# Mutating a nanobody against acetone carboxylase

The target is acetone carboxylase from Actinomycetes, possibly a single domain of it.

Target sequence: MNSPDSAAFPGSPAPSDAAPVCSAKGCRAAAVWVLAWNNPKLHTPERRKTWLACDEHREHLSSFLDVRGFLKDVVTLAEWESRPPSA

Starting nanobody, numbered sequentially rather than by an antibody scheme: EVQLVESGGGVVQPGGSLRLSCAASGFTIRTYNLYWYRQAAGIERELIASILRGGYTYYVDSVKGRFTISRDNSENTMYLQMNSLRAEDTGLYYCAARNLKYLRNLRKYWGQGTLVTVSS

Co-folded model of the target and the binder:
């Protein structure tokens, strides 16, 4: 799991294979949540980066982003994938 | 029915100290993440410090080492100790609370703000 406190926040930690998996370090559970986030020191205000979370890691990963003021949205993966492409 | 009320703002000289309080009513803060924001004139409200329900704290670089956020779950109150104040710390200080366990309530509860003025 990449730290959002880093000056450079790398993209997805590994290439996606077949199904999306939780972003927590060492977790291989299926992702069911999208955590949309933005680091205002690194990103324009409209930029949205994503982490993926399983049910067991959703709160932990959300809190990690939220405490830093980075967390912008938490939605289901199904809802995320049905959104129109806009900003 | 849910309220956050800030207090402790005032006028202070550079280098001085203030302690802000944020008293909650209508809910218990134990399970909430808590935050201090400030808003200078003509600028968007900015996060300056936060404390998770488990006690983990975070500070933006401009206040790190000078400000300390804390919570007292038994008094249902959060605090911000501000030391070594500078003119650029002048602004309205807001407390906020959010419980990430219940996603349908991702909006923060907000206080109404307390004014801190740092001037000679």
């Amino acid at each position: 799991m990449n730290s959002p406190d880093s000056a450079a926040f790398p993209g997805s930690p590994a290439p996606s294979d077949a199904a999306p998996v939780c972003s927590a370090k060492g977790c291989r559970a299926a992702a069911v949540w999208v955590l949309a986030w933005n680091n205002p020191k690194l990103h324009t205000p409209e930029r949205r980066k994503t982490w993926l979370a399983c049910d067991e890691h959703r709160e932990h990963l959300s809190s990690f982003l939220d405490v830093r003021g980075f967390l912008k949205d938490v939605v289901t993966l199904a809802e995320w994938e049905s959104r129109p492409p806009s900003a | 029915e849910v309220q956050l009320v800030e207090s402790g703002g005032g006028v202070v000289q550079p280098g001085g100290s203030l302690r802000l309080s944020c008293a909650a009513s209508g809910f218990t803060i134990r399970t909430y993440n808590l935050y201090w924001y400030r808003q200078a004139a003509g600028i968007e409200r900015e996060l300056i410090a936060s404390i998770l329900r488990g006690g983990y704290t975070y500070y933006v670089d401009s206040v790190k080492g000078r400000f300390t956020i804390s919570r007292d779950n038994s008094e249902n109150t959060m605090y911000l100790q501000m030391n070594s104040l500078r003119a650029e710390d002048t602004g309205l200080y807001y407390c906020a609370a959010r419980n990430l366990k219940y996603l349908r309530n991702l909006r923060k509860y907000w206080g109404q703000g307390t004014l801190v003025t740092v001037s000679s």

All structures and binding outcomes here come from computed predictions of the interface, and none has been checked by experiment.

## Tyrosine in place of Thr31, arginine in place of Lys101

What's the binding outcome of tyrosine in place of the binder's Thr31, in CDR1, with arginine in place of Lys101, in CDR3?

Prediction: No meaningful shift. Neither the starting design nor the mutant has a reliable modelled position on the target, so there are no contacts to compare. The start remains the best design so far.

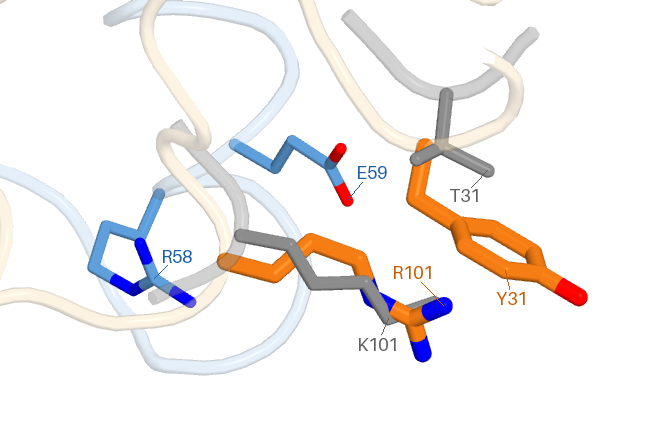
Tyrosine in place of Thr31 and arginine in place of Lys101, with old side chains gray, new ones orange, and the target's Arg58 and Glu59 blue. Throughout, dashed lines are the polar contacts of just the one model drawn; the discussion ignores those that don't recur across predictions.

## Leucine in place of Tyr56

Does leucine in place of Tyr56, in CDR2, weaken or strengthen the binder's predicted association with the target?

Prediction: It does neither. The side chain loses its ring and hydroxyl, and the binder's placement is uncertain either way. Tyr56 stays.

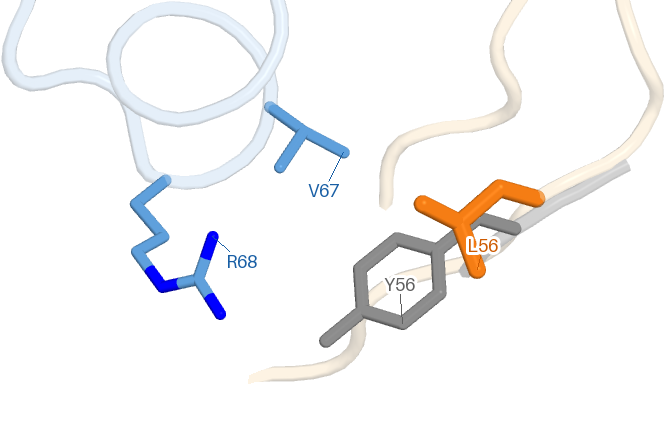
Leucine in place of Tyr56, with the target's Val67 and Arg68.

## Asparagine in place of Tyr35, tryptophan in place of Tyr58

What do asparagine in place of Tyr35, in CDR1, and tryptophan in place of Tyr58, in CDR2, do to the binder's computed affinity?

Prediction: They lower it. No dependable contacts exist to explain the drop, and either mutation could be responsible. Neither is kept.

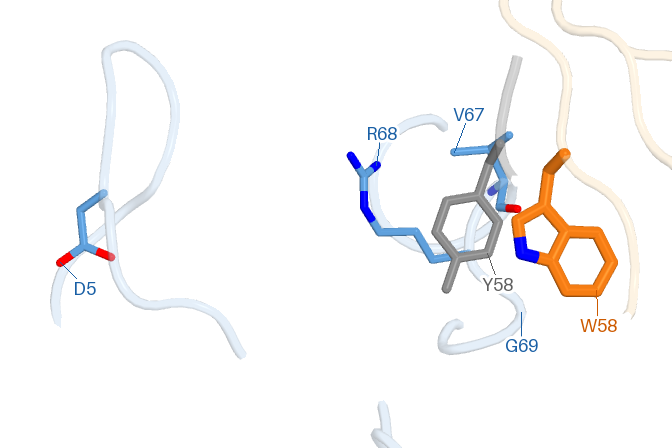
Tryptophan in place of Tyr58, with the target's Asp5, Val67, Arg68 and Gly69.

## Tryptophan in place of Ser50

Would tryptophan in place of Ser50, in CDR2, be a step backward for this binder?

Prediction: Yes, modelled binding worsens. The bulky indole may need more room than this position offers, but that is a guess, since neither version docks convincingly. Ser50 stays.

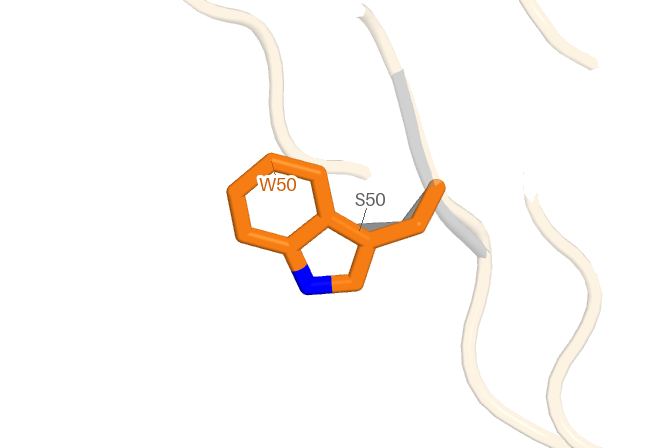
Tryptophan in place of Ser50, with the old binder laid onto the new pose and no target residue close enough to draw.

## Tyrosine in place of Lys101

What's the binding outcome of tyrosine in place of the binder's Lys101, in CDR3?

Prediction: An improvement. The binder, previously unsettled, now takes up a defined position. Tyr101 lies against Glu59 on a target helix, and its backbone hydrogen-bonds to the target's Arg58. Lysine might seem the natural partner for a glutamate, but a rigid ring plausibly offers a better packing surface than a flexible, charged chain. This mutant becomes the best design so far.

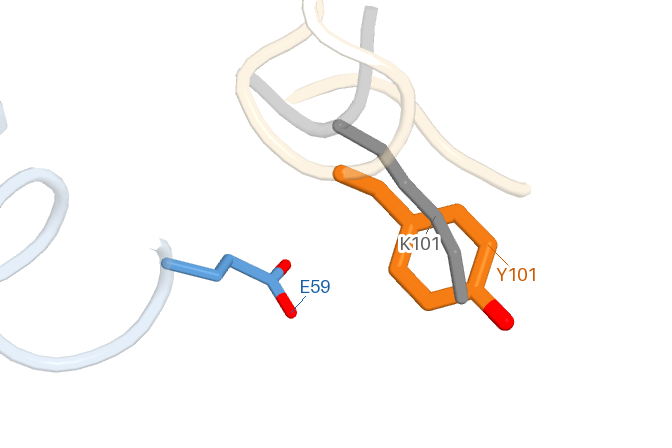
Tyrosine in place of Lys101, with the target's Glu59.

## Aspartate in place of Tyr35, glycine in place of Leu106

Does the mutant with aspartate in place of Tyr35, in CDR1, and glycine in place of Leu106, in CDR3, weaken or strengthen the predicted association?

Prediction: It weakens it greatly. In the best design so far, Tyr35 rests on the target's Asp66 and hydrogen-bonds to it, while Leu106 covers Asp73 and Val74 on a target strand. The mutant can no longer be placed reliably. Aspartate would bring a negative charge near Asp66, and glycine has no side chain to cover the strand, so either or both could be to blame. Both are discarded.

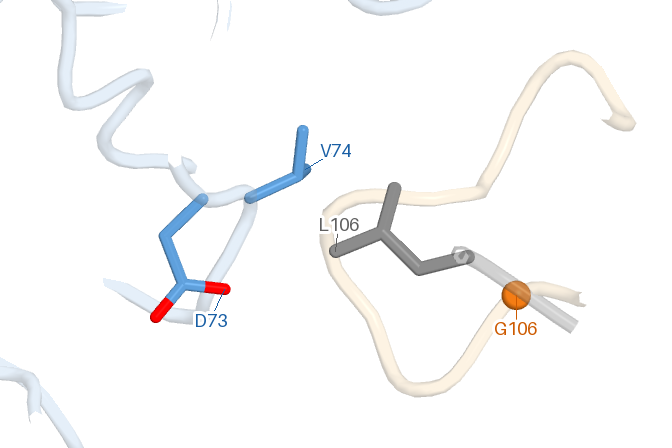
Glycine in place of Leu106, with the mutant laid onto the earlier pose beside the target's Asp73 and Val74.

## Methionine in place of Arg98

What does methionine in place of Arg98, in CDR3, do to the binder's expected affinity for the target?

Prediction: It lowers it sharply. Arg98 lies against the target's Asp66 and forms a salt bridge with it, whereas the mutant has no trustworthy docking position. Methionine is long but neutral, which suggests that the charged group is what matters. Arg98 stays.

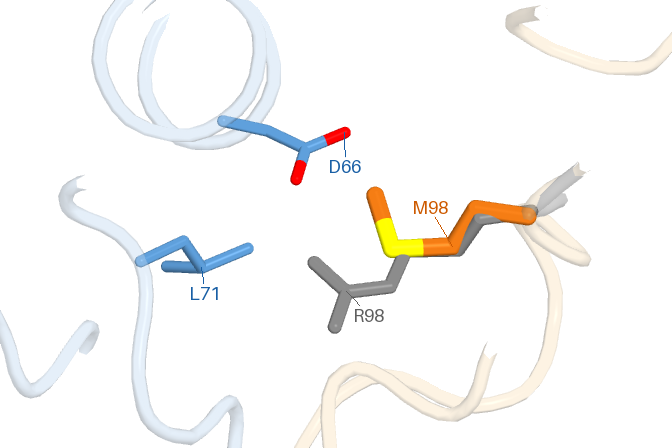
Methionine in place of Arg98, with the mutant laid onto the earlier pose beside the target's Asp66 and Leu71.

## Asparagine in place of Gly54

Would asparagine in place of Gly54, in CDR2, be a step backward for this binder?

Prediction: No, a step forward. Neither residue keeps a consistent contact with the target, so the contacts do not explain the gain. An effect on the loop's shape or flexibility is possible. Asn54 joins Tyr101 in the best design so far.

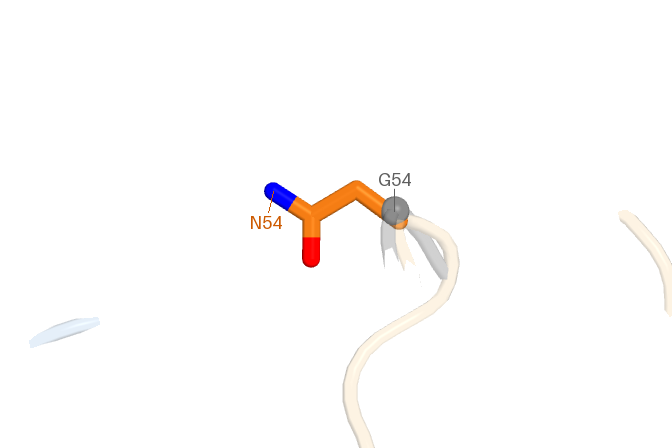
Asparagine in place of Gly54, with no target residue close enough to draw.

## Aspartate in place of Leu52, isoleucine in place of Leu103

What's the binding outcome of aspartate in place of Leu52, in CDR2, with isoleucine in place of Leu103, in CDR3?

Prediction: A large improvement. Leu52 sits against the target's Ser63 and Val67, which Asp52 only grazes. Ile103 keeps leucine's contacts with the target's Arg58 and Val74 but loses the one with its Trp33. Elsewhere, the binder's Asn33 gains a hydrogen bond to the target's Asp66.

The mutated residues thus touch less of the target, and the benefit may come from letting their neighbors settle better against the helix. Neither mutation can be credited alone, and both enter the best design so far.

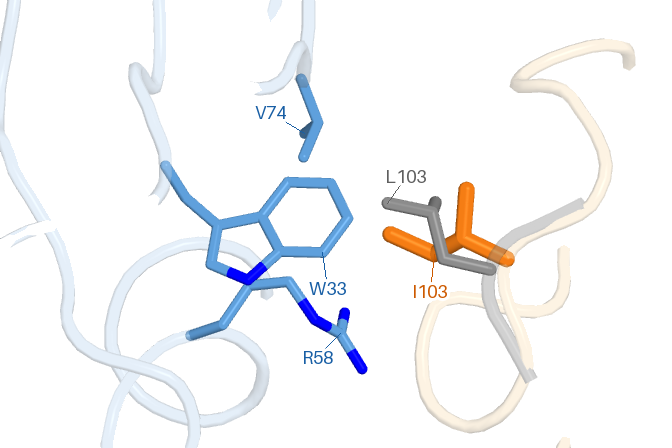
Isoleucine in place of Leu103, with the target's Trp33, Arg58 and Val74.

## Tryptophan in place of Tyr58

Does tryptophan in place of the binder's Tyr58, this time alone, weaken or strengthen the modelled association?

Prediction: It does neither. Both rings lie against the target's Val67 and Arg68, so either aromatic seems to serve. This hints that asparagine in place of Tyr35 accounts for the earlier paired loss, although the rest of that binder differs. Tyr58 stays.

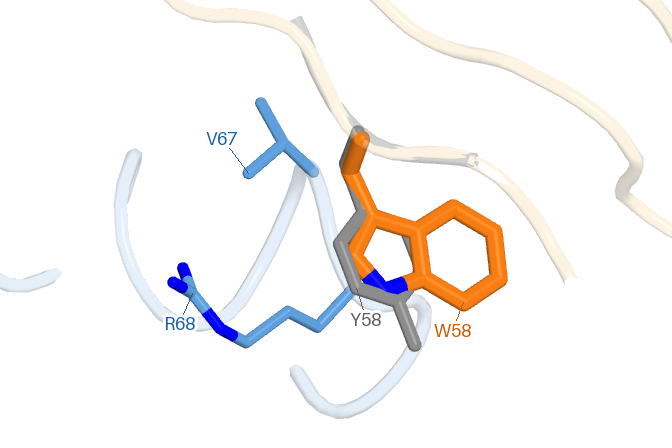
Tryptophan in place of Tyr58, with the target's Val67 and Arg68.

## Tyrosine in place of Ser50

What does tyrosine in place of Ser50, in CDR2, do to the binder's predicted affinity?

Prediction: It lowers it greatly. Ser50 fits against the target's Val67 and hydrogen-bonds to its backbone, while tyrosine keeps the contact without the bond. The binder's Asn33 also loses its bond to the target's Asp66, and the binder's Tyr56 loses both its packing against Val67 and its bond to the target's Arg68. A new contact between binder Leu100 and target Ser63 does not compensate. Since tryptophan also fares poorly here, a large ring probably crowds its neighbors out of position. Ser50 stays.

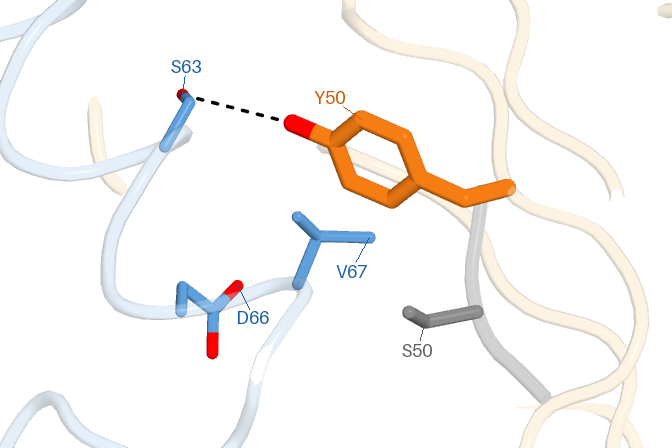
Tyrosine in place of Ser50, with the target's Ser63, Asp66 and Val67.

## Tyrosine in place of Arg98

Would tyrosine in place of Arg98, in CDR3, be a step backward for this binder?

Prediction: Yes, computed binding worsens severely. The salt bridge to the target's Asp66 is gone, and the binder's whole placement becomes uncertain. Tyrosine can donate a hydrogen bond but, like methionine, lacks the positive charge this site appears to need. Arg98 stays.

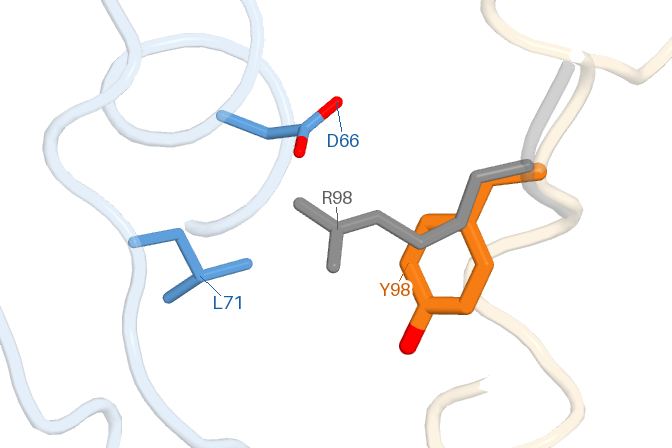
Tyrosine in place of Arg98, with the target's Asp66 and Leu71.

## Lysine in place of Arg53

What's the binding outcome of lysine in place of the binder's Arg53, in CDR2?

Prediction: A reduction. Lysine preserves the salt bridge to the target's Glu59 but not arginine's packing against it. The binder's Leu100 exchanges target Leu71 for Ser63, and the binder's Arg104 gains a salt bridge to target Glu79. Charge alone seems insufficient at position 53, where arginine's broad, flat tip may fit more closely. Arg53 stays.

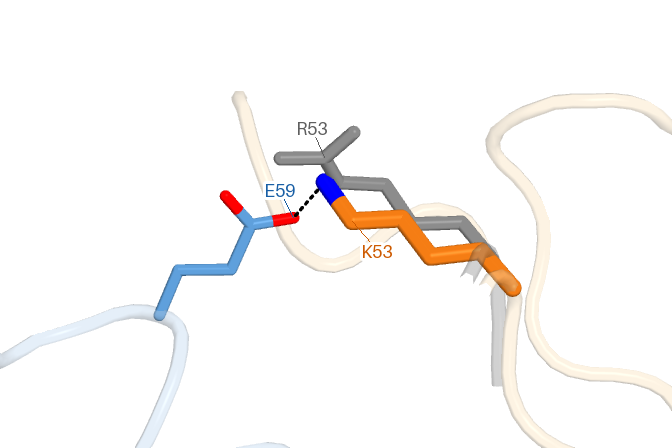
Lysine in place of Arg53, with the target's Glu59.

## Glutamine in place of Tyr101

Does glutamine in place of Tyr101, in CDR3, weaken or strengthen the binder's expected association with the target?

Prediction: It weakens it. Tyr101 bonds through its backbone to the target's Arg58 and leans on the neighboring Glu59, but glutamine only brushes them. Binder Arg53 also stops packing against Glu59, and binder Leu100 leaves target Leu71. New contacts from Leu100 and Ile103 to the target's Ser63 and Trp33, respectively, do not offset this. The ring may help hold the surrounding loops in position. Tyr101 stays.

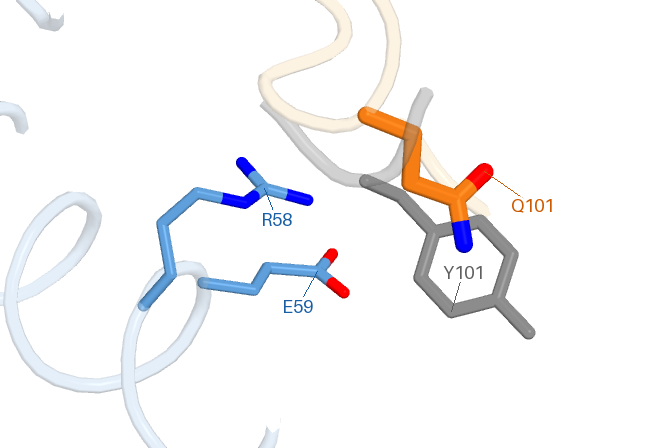
Glutamine in place of Tyr101, with the target's Arg58 and Glu59.

## Valine in place of Leu100

What does valine in place of Leu100, in CDR3, do to the binder's modelled affinity?

Prediction: It lowers it sharply. Leu100 nestles among the target's Ser62, Asp66 and Leu71, with a backbone hydrogen bond to the target's Arg58. Valine retains Asp66 and Leu71 but loses Ser62 and the bond, while binder Ile103 picks up target Trp33. Valine is shorter and branches nearer the backbone, so the loop may have to shift to seat it. Leu100 stays.

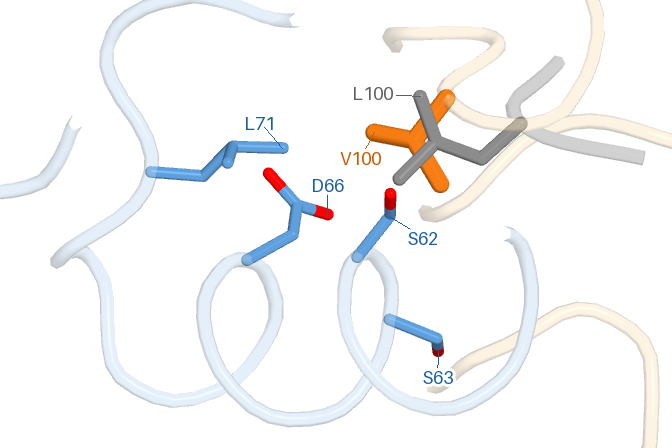
Valine in place of Leu100, with the target's Ser62, Ser63, Asp66 and Leu71.

## Leucine in place of Tyr101

Would leucine in place of Tyr101, in CDR3, be a step backward for this binder?

Prediction: Yes, predicted binding worsens. Leucine keeps both the backbone bond to target Arg58 and the contact with target Glu59. However, the binder's Arg53 no longer packs against Glu59, and its Ile103 trades the target's Val74 for Trp33, while binder Leu100 gains target Ser63. Glutamine costs Arg53 the same packing, which suggests that tyrosine's ring supports nearby residues. Tyr101 stays.

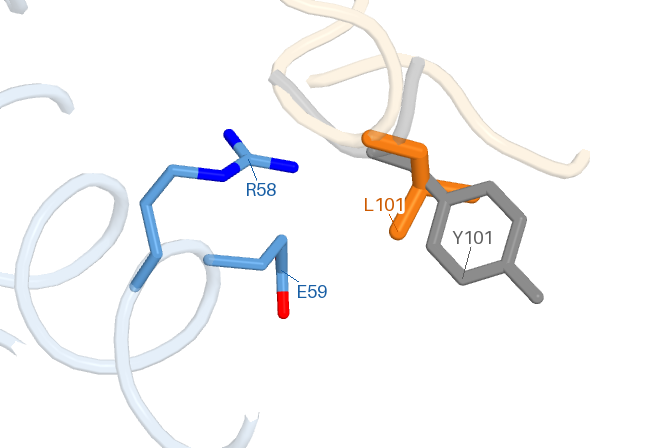
Leucine in place of Tyr101, with the target's Arg58 and Glu59.

## Which design ranks best overall?

The best design has aspartate in place of Leu52, asparagine in place of Gly54, tyrosine in place of Lys101 and isoleucine in place of Leu103. It ranks far above the start, and its interface is predicted with confidence.

Final sequence: EVQLVESGGGVVQPGGSLRLSCAASGFTIRTYNLYWYRQAAGIERELIASIDRNGYTYYVDSVKGRFTISRDNSENTMYLQMNSLRAEDTGLYYCAARNLYYIRNLRKYWGQGTLVTVSS

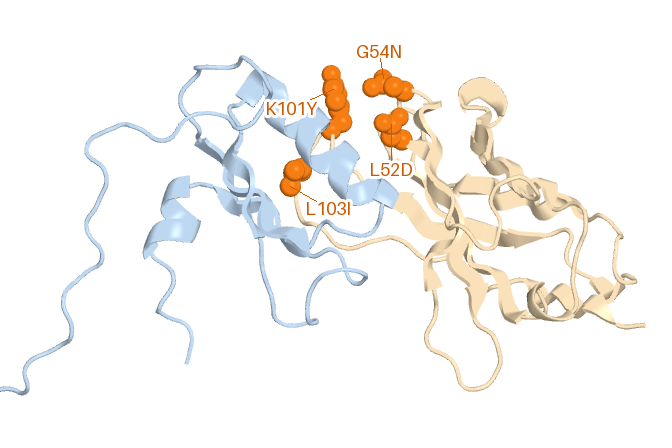
The whole final complex, with the target pale blue, the binder pale orange and the side chains that differ from the start as orange spheres.

## What does this target want from a binder?

The predictions favor polar partners around the target's helical Asp66: a salt bridge from binder Arg98 and hydrogen bonds from binder Asn33 and Tyr35. In CDR3, they favor leucine's reach at position 100 and tyrosine's ring at 101, with both backbones bonded to the target's Arg58. The binder's hydrophobic Ile103 and Leu106 cover the target strand around Val74.

In CDR2, they favor arginine at 53 against the target's Glu59 and a small serine at 50 bonded to the backbone of the target's Val67. Aromatic rings at binder positions 56 and 58 cover target Val67 and Arg68, with tyrosine or tryptophan acceptable at 58. The binder's Asn54, and its Asp52 paired with Ile103, are also favored, probably for indirect reasons. Framework Asp61 adds a salt bridge to the target's Lys41, though no mutant tests its worth.

The predictions argue against neutral residues at binder position 98, large rings at 50, valine at 100, lysine at 53, and lysine, glutamine or leucine at 101. Replacing Tyr35 or Leu106 also looks risky, although that evidence comes only from paired mutations.